The target is a phosphopantetheine-binding protein from Actinomycetes.

Target sequence: MTVGRLSSDSATALPDTVREIWNDVLGVTGASSQTFFELGGQSISAVRITARVEEELGVEVGLGDLFEDPDLDAFVAIVSRAADARGTRTTDR

Starting nanobody, numbered sequentially along the chain: QVQLVESGGGLVQAGGSLRLSCAASGSLSGLLQMGWYRQAPGKQRELVAAIFIGGIIRYADSVKGRFTLSRDNAKNTVYLQMNSLKPEDTAVYYCNVEDDGNYWGQGTQVTVSS

Backbone model:
């Protein structure tokens, strides 16, 4: 379930990783409460965000979640909920 | 490169209808997104309606139920049917396309008189 070395606390590491992905793809360089569309998000950036979330965290998130125009905190919550649902189903290791 | 040809704007009375069209041509790699934004004087440009990648359609709350976005894939054209128009819909309407990059039309004026 591991893509590279994450910190030991996945609950803490997941939000930080999601924030890093969001900031990197959308070009955020400071504190911002702007939404996905306000930051210039569009179809390509949504694909990049969801692809990186799946690659780095093993969490599948739909493109539609970004087109509902979340801010960063809302998106972190969406990914966290998806990760919780996946974790309860992938306990074979 | 992508070229956009917009049409259909104009002056209409409140309660009336207009249909905007935007045809994309040129070196098209996928047409990942097609839609419409608008900008009223003194306001920021805002999403009106778009078809995003995956076929996901979004409307601004202010136009939901009155405007309908449709797409003719054979013509690479998106249409915005605008019904029950209000003076608050007065703006320049811009076609927006994301393909290999982000492209904007020159804008078409829509004016709704009371």
């Amino acid at each position: 379930m591991t893509v590279g070395r994450l910190s030991s606390d996945s609950a803490t590491a997941l939000p930080d990783t999601v924030r890093e992905i969001w900031n990197d793809v959308l070009g955020v360089t400071g504190a911002s409460s702007q939404t996905f569309f306000e930051l210039g998000g569009q179809s390509i950036s949504a694909v990049r965000i969801t692809a990186r979330v799946e690659e780095e965290l093993g969490v599948e998130v739909g493109l539609g979640d970004l087109f509902e125009d979340p801010d960063l905190d809302a998106f972190v919550a969406i990914v966290s909920r998806a990760a919780d649902a996946r974790g309860t189903r992938t306990t074979d290791r | 490169q992508v070229q956009l040809v917009e049409s259909g704007g104009g002056l209409v009375q409140a309660g009336g209808s207009l249909r905007l069209s935007c045809a994309a041509s040129g070196s098209l790699s996928g047409l990942l997104q097609m839609g419409w934004y608008r900008q009223a004087p003194g306001k920021q440009r805002e999403l009106v309606a778009a078809i995003f990648i995956g076929g996901i359609i979004r409307y601004a709350d202010s136009v939901k139920g009155r405007f309908t976005l449709s797409r003719d894939n054979a013509k690479n054209t998106v249409y915005l049917q605008m019904n029950s128009l209000k003076p608050e819909d007065t703006a320049v309407y811009y076609c927006n396309v994301e393909d290999d990059g982000n492209y904007w039309g020159q804008g078409t004026q829509v004016t709704v008189s009371s």

All structures and outcomes here are computed predictions, and none has been tested by experiment.

## Round 1: Arg58

The binder's Arg58, in CDR2, hydrogen-bonds to the backbone of target Phe67. What does replacing Arg58 with Tyr do?

The variant ranks lower and cannot be placed reliably on the target. Tyrosine may be unable to reproduce arginine's backbone bond. The starting design remains the template, the best design so far.

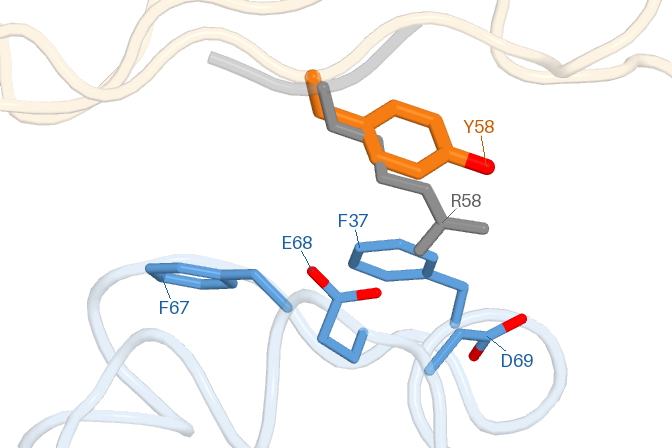
Arg58 to Tyr overlaid on the template's pose near target Phe67 and Glu68, with the old side chain gray, the new one orange and target residues blue. Each close-up shows one of several predicted models, with close polar atoms joined by dashes; the text counts only contacts that most of the models share.

## Round 2: Leu32 and Phe52

Binder Leu32, in CDR1, rests against target Ile44, and Phe52, in CDR2, against target Phe37 and Phe67. How do Leu32 to Ile and Phe52 to His fare together?

Predicted affinity decreases sharply, and the binding mode becomes uncertain. Polar histidine may suit the target's phenylalanines poorly, though isoleucine's different branching could also matter.

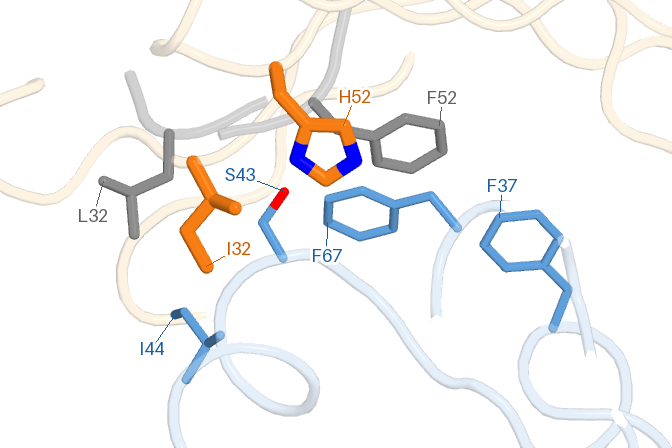
Leu32 to Ile and Phe52 to His, overlaid on the template's pose beside target Phe37, Ile44 and Phe67.

## Round 3: Ile56

In CDR2, binder Ile56 touches target Leu63 and Phe67. What follows from Ile56 to Lys?

The replacement is predicted to be deleterious, and no dependable complex emerges. A charge is probably costly against this hydrophobic surface.

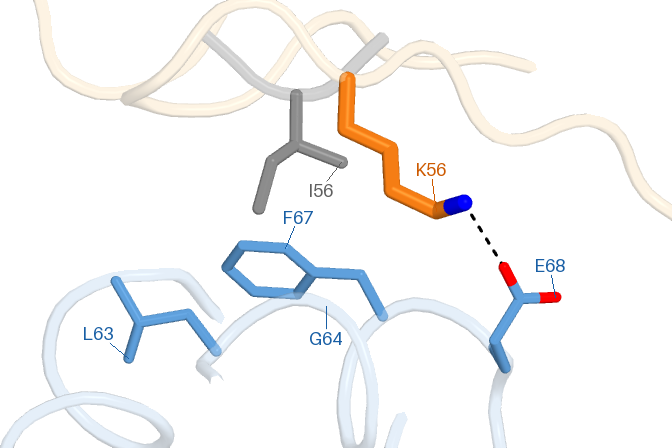
Ile56 to Lys near target Leu63 and Phe67.

## Round 4: Ile53 and Asn96

Binder Ile53, in CDR2, contacts target Ser43, Val47 and Phe67, and its backbone hydrogen-bonds to Ser43. Asn96, in CDR3, hydrogen-bonds to target Gln42. What about Ile53 to Val with Asn96 to Leu?

This pair ranks lower, with its placement unresolved. Leucine's side chain cannot hydrogen-bond and valine offers less surface, so either could contribute.

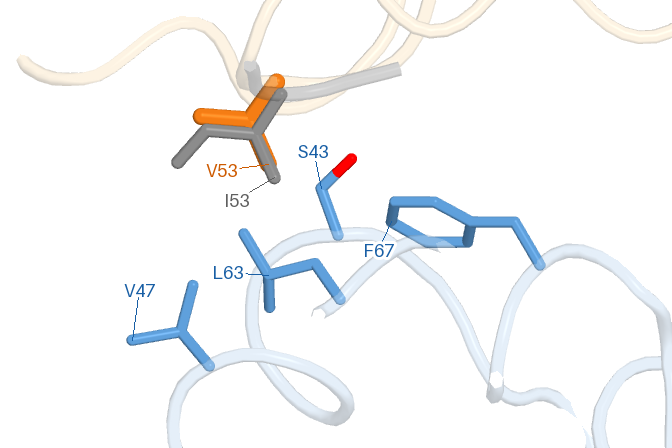
Ile53 to Val, overlaid on the template's pose near target Ser43, Val47 and Phe67.

## Round 5: Phe52

Binder Phe52 lies against target Phe37 and Phe67. How does Phe52 to Leu compare?

Predicted affinity increases, and this variant becomes the template. Leu52 keeps the Phe67 contact but leaves Phe37, while binder framework residue Gln44 gains a hydrogen bond to target Gln34. Binder Arg58 now lies against Phe37 and forms a salt bridge with target Glu68. A smaller hydrophobic side chain may let the surfaces settle together more comfortably.

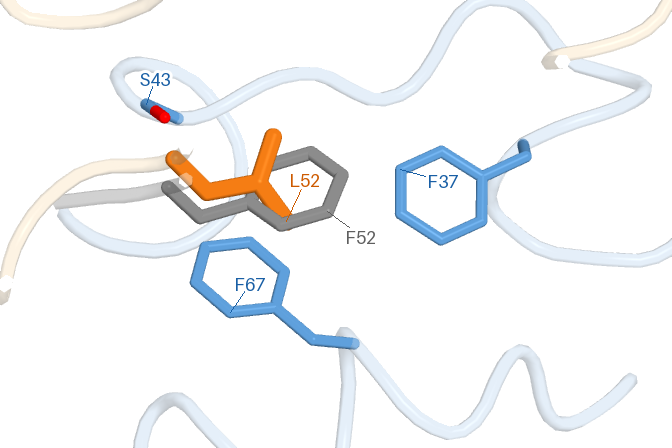
Phe52 to Leu beside target Phe37 and Phe67.

## Round 6: Ile53 and Arg58

Binder Ile53 still meets target Ser43, Val47 and Phe67, while Arg58 engages target Phe37 and Glu68. What happens with Ile53 to Val and Arg58 to Tyr?

The combination is predicted to be deleterious and yields no trustworthy arrangement. Losing the salt bridge is a plausible cause, although the replacements cannot be judged separately here.

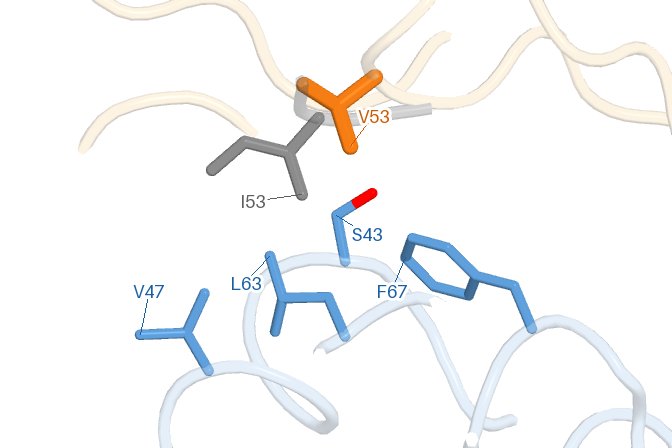
Ile53 to Val near target Ser43, Val47 and Phe67.

## Round 7: Arg58 and Glu98

Binder Glu98, in CDR3, touches target Ile44 and hydrogen-bonds to the backbone of Ser43 and Ile44. What if Glu98 to Met accompanies Arg58 to Trp, at the position contacting target Phe37 and Glu68?

The design ranks much lower, and its docking is uncertain. Methionine lacks the carboxylate that probably accepts bonds from the target helix's backbone amides, and tryptophan cannot form a salt bridge. Either loss may matter.

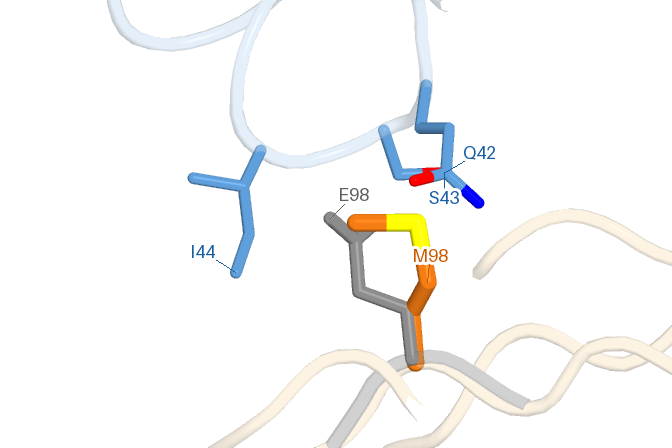
Glu98 to Met, overlaid on the template's pose near target Ser43 and Ile44.

## Round 8: Gln33 and Ile56

Binder Gln33, in CDR1, hydrogen-bonds to both the side chain and backbone of target Ser43, and Ile56 touches target Phe67. What comes of Gln33 to Asn with Ile56 to Thr?

A large decrease in affinity is predicted, without a reliable pose. Asparagine may fall short of Ser43, and threonine may be too small and polar for Phe67.

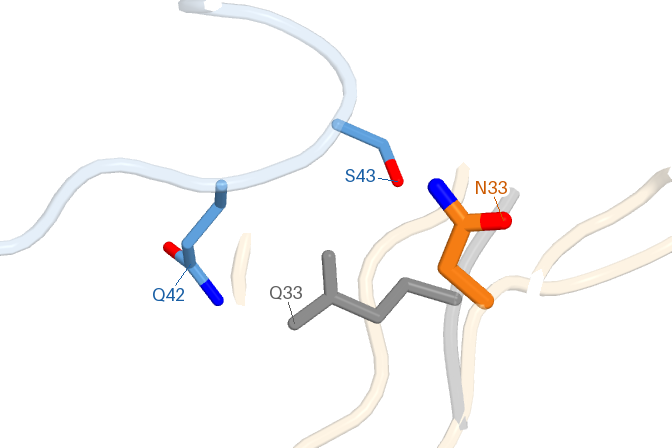
Gln33 to Asn, overlaid on the template's pose beside target Gln42 and Ser43.

## Round 9: Ile53 and Arg58

Binder Ile53 sits among target Ser43, Val47 and Phe67, and Arg58 pairs with target Glu68 beside Phe37. How do Ile53 to Glu and Arg58 to Ser perform?

They are predicted to be strongly deleterious, leaving the complex ill-defined. Glutamate would bring charge into a largely hydrophobic patch, while serine is probably too short for arginine's partners.

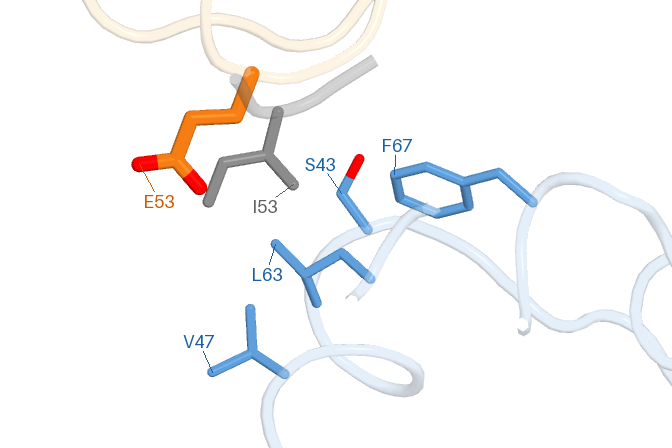
Ile53 to Glu, overlaid on the template's pose near target Val47, Leu63 and Phe67.

## Round 10: Arg58

With Leu52 in the template, binder Arg58 contacts target Phe37 and Glu68. What does Arg58 to Tyr do alone in this setting?

It ranks far lower, and no convincing placement is found. In these surroundings, the ring apparently cannot compensate for the salt bridge.

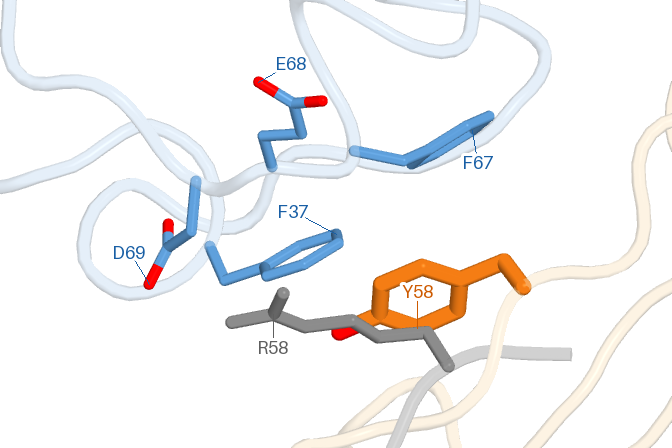
Arg58 to Tyr near target Phe37 and Glu68.

## Round 11: Asp99

Binder Asp99, in CDR3, only grazes target Ile44. What is the effect of Asp99 to Leu?

Predicted affinity decreases steeply, and the pose becomes unreliable. So faint a contact does not explain this. Aspartate may help shape the loop carrying Glu98.

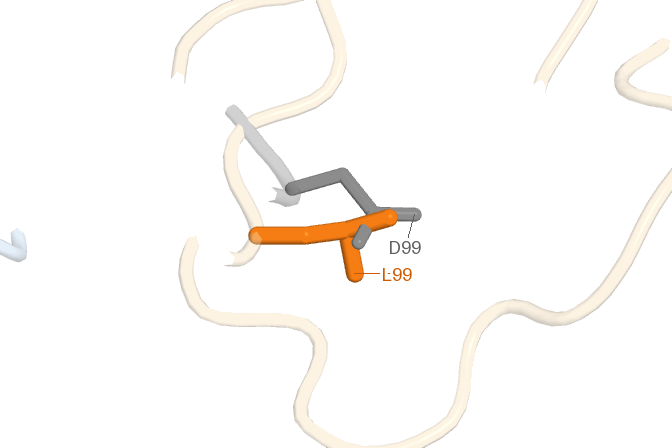
Asp99 to Leu, with no target residue near enough to be drawn.

## Round 12: Ile56 and Arg58

Binder Ile56 touches target Phe67, and Arg58 meets target Phe37 and Glu68. How does Ile56 to Tyr fare alongside Arg58 to Tyr?

The pair is predicted to be strongly beneficial, and both replacements join Leu52 in the template. Tyr56 covers target Gly64 and Phe67, while Tyr58 lies against Phe37. The salt bridge disappears, as does binder Gln44's bond to target Gln34.

Glycine has no side chain, so a flat ring can plausibly lie close to the helix there. Since Tyr58 alone ranked lower, its effect seems to depend on position 56. Tyr56 was not tested with Arg58, so the credit cannot be divided.

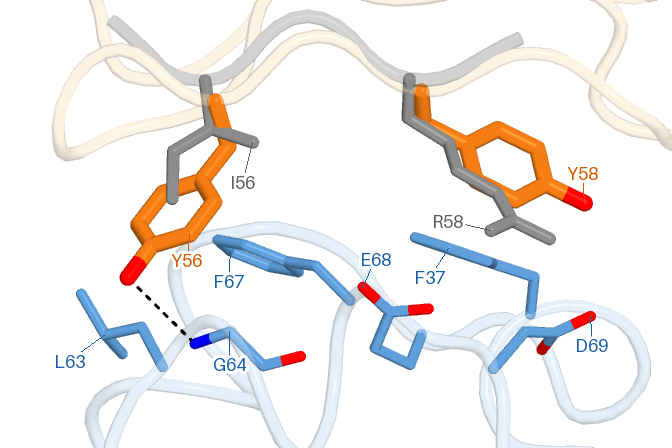
Ile56 to Tyr and Arg58 to Tyr near target Phe37, Gly64 and Phe67.

## Round 13: Ser29 and Ile53

Binder Ser29, in CDR1, has no lasting target contact, whereas Ile53 meets target Ser43, Val47 and Phe67. What do Ser29 to Phe and Ile53 to Val change?

Together they are predicted to be neutral, so the template stays. Phe29 makes no consistent contact either. Val53 loses Val47 but keeps Ser43, including the backbone bond, and Phe67. This template seems to tolerate a shorter side chain with isoleucine's branching.

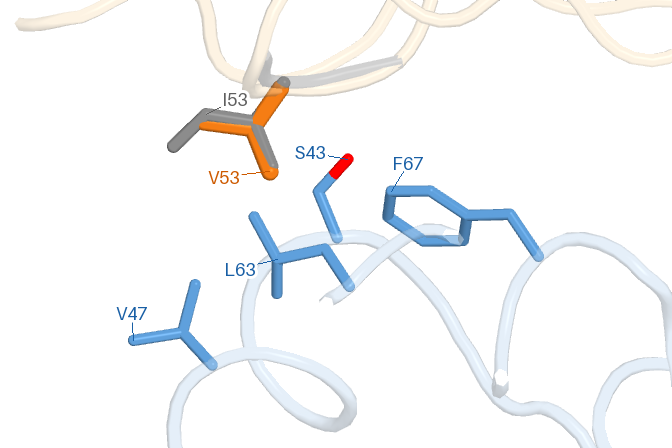
Ile53 to Val beside target Ser43, Val47 and Phe67.

## Round 14: Leu52

Binder Leu52 rests on target Phe67. What results from Leu52 to Val?

The variant ranks much lower and has no well-defined position on the target. Valine may be too short to reach the ring.

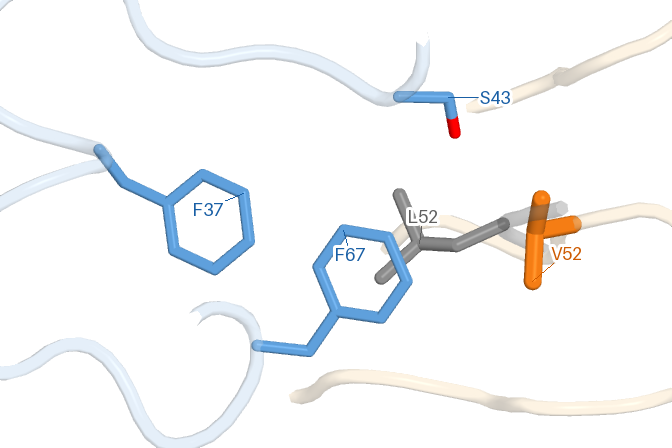
Leu52 to Val, overlaid on the template's pose near target Phe37 and Phe67.

## Round 15: Leu52

At the same contact with target Phe67, what does binder Leu52 to Tyr do?

Predicted affinity decreases greatly. Tyr52 touches both target Phe37 and Phe67, but binder Gln33 loses a hydrogen bond to target Ser43. The bulkier ring may disturb that neighboring contact, consistent with leucine outranking phenylalanine earlier.

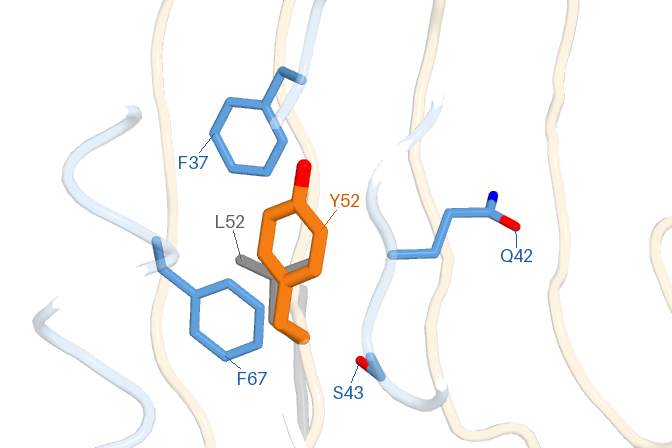
Leu52 to Tyr among target Phe37, Ser43 and Phe67.

## Round 16: Tyr56

Binder Tyr56 lies over target Gly64 and Phe67. How does Tyr56 to Ala turn out?

It is predicted to be highly deleterious, with no dependable binding mode. A methyl group presumably leaves this surface uncovered, supporting an important role for the ring.

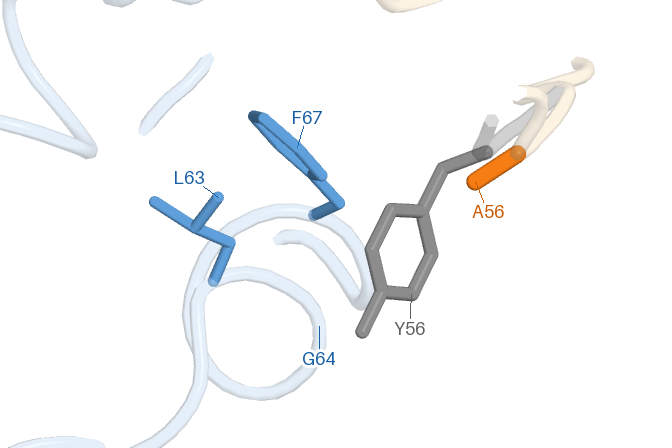
Tyr56 to Ala, overlaid on the template's pose near target Gly64 and Phe67.

## Round 17: Ile53

Binder Ile53 contacts target Ser43, Val47 and Phe67. What happens with Ile53 to Leu, its isomer?

The design ranks far lower. Leu53 retains the backbone bond to Ser43, but trades the side-chain contacts for target Leu63. Branching next to the backbone, as in isoleucine and valine, probably fits this site better.

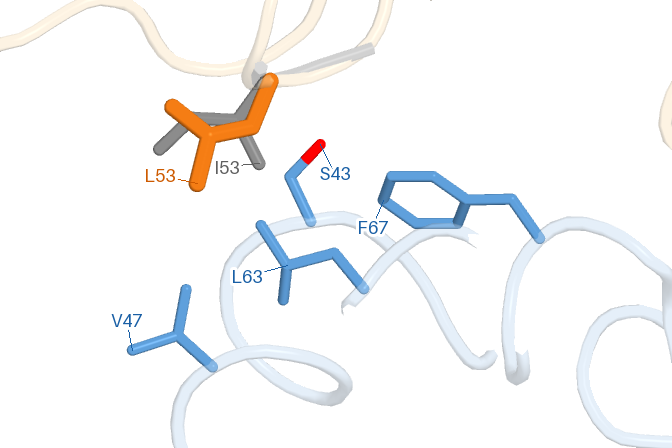
Ile53 to Leu among target Ser43, Val47, Leu63 and Phe67.

## Round 18: Leu32 and Glu98

Binder Leu32 touches target Ile44 and bonds through its backbone to Ser43. Glu98 contacts target Gln42 and Ile44 and bonds to the backbone of Ser43 and Ile44. What do Leu32 to Phe and Glu98 to Asp bring?

Predicted affinity decreases markedly, and the arrangement is uncertain. Aspartate keeps the charge but may lack the reach, while phenylalanine may crowd Ile44.

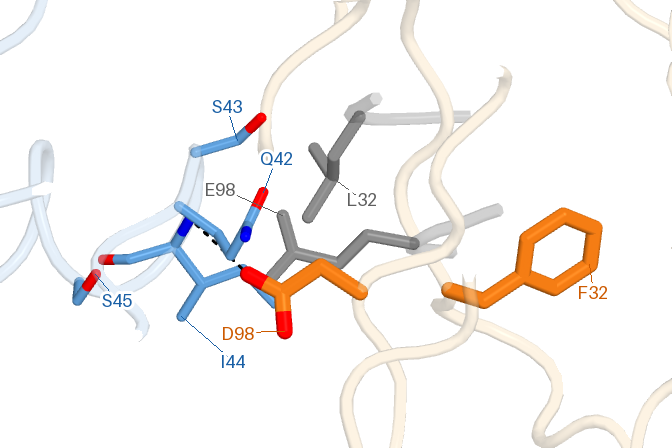
Leu32 to Phe and Glu98 to Asp near target Gln42, Ser43 and Ile44.

## Round 19: Leu52

Binder Leu52 lies against target Phe67. How does Leu52 to Arg fare?

This replacement is predicted to be strongly deleterious, and the binder cannot be placed with confidence. A long, charged side chain probably fits poorly in this hydrophobic space.

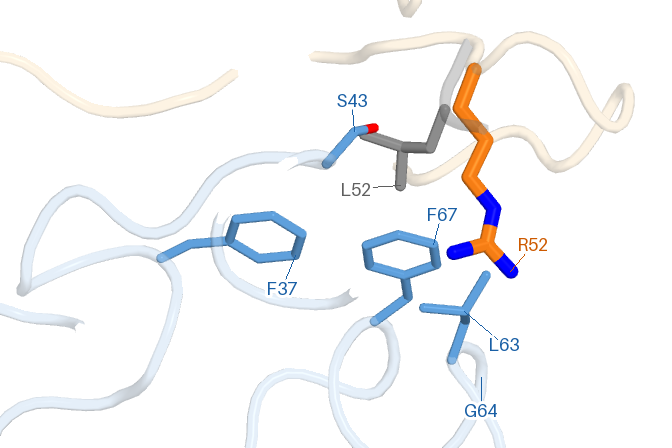
Leu52 to Arg, overlaid on the template's pose near target Phe37 and Phe67.

## What the predictions favor

The best design comes from round 12 and carries Phe52 to Leu, Ile56 to Tyr and Arg58 to Tyr. It ranks far higher than the start, with a confidently predicted interface.

Final sequence: QVQLVESGGGLVQAGGSLRLSCAASGSLSGLLQMGWYRQAPGKQRELVAAILIGGYIYYADSVKGRFTLSRDNAKNTVYLQMNSLKPEDTAVYYCNVEDDGNYWGQGTQVTVSS

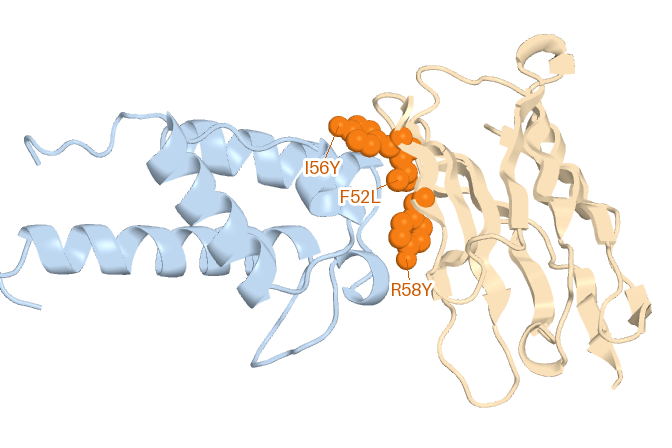
The whole final complex, with the target pale blue, the binder pale orange and side chains that differ from the start as orange spheres.

Against the target's hydrophobic surface, the predictions favor leucine at binder position 52 on Phe67, and isoleucine at 53 by Val47 and Phe67, with valine apparently tolerated. They favor tyrosine at 56 over Gly64 and Phe67, together with tyrosine at 58 on Phe37, which binder framework Leu47 also touches.

Around target Gln42, Ser43 and Ile44, they favor retaining binder Leu32 for hydrophobic contact and Gln33, Asn96, Glu98 and Asn102 for hydrogen bonds. That evidence is less direct, since these were replaced only in pairs or, for Asn102, never. Nearby Asp99 also appears worth keeping.

The predictions argue against charge at binder positions 52, 53 and 56, valine or aromatic rings at 52, leucine at 53, small side chains at 56, and Tyr58 without Tyr56.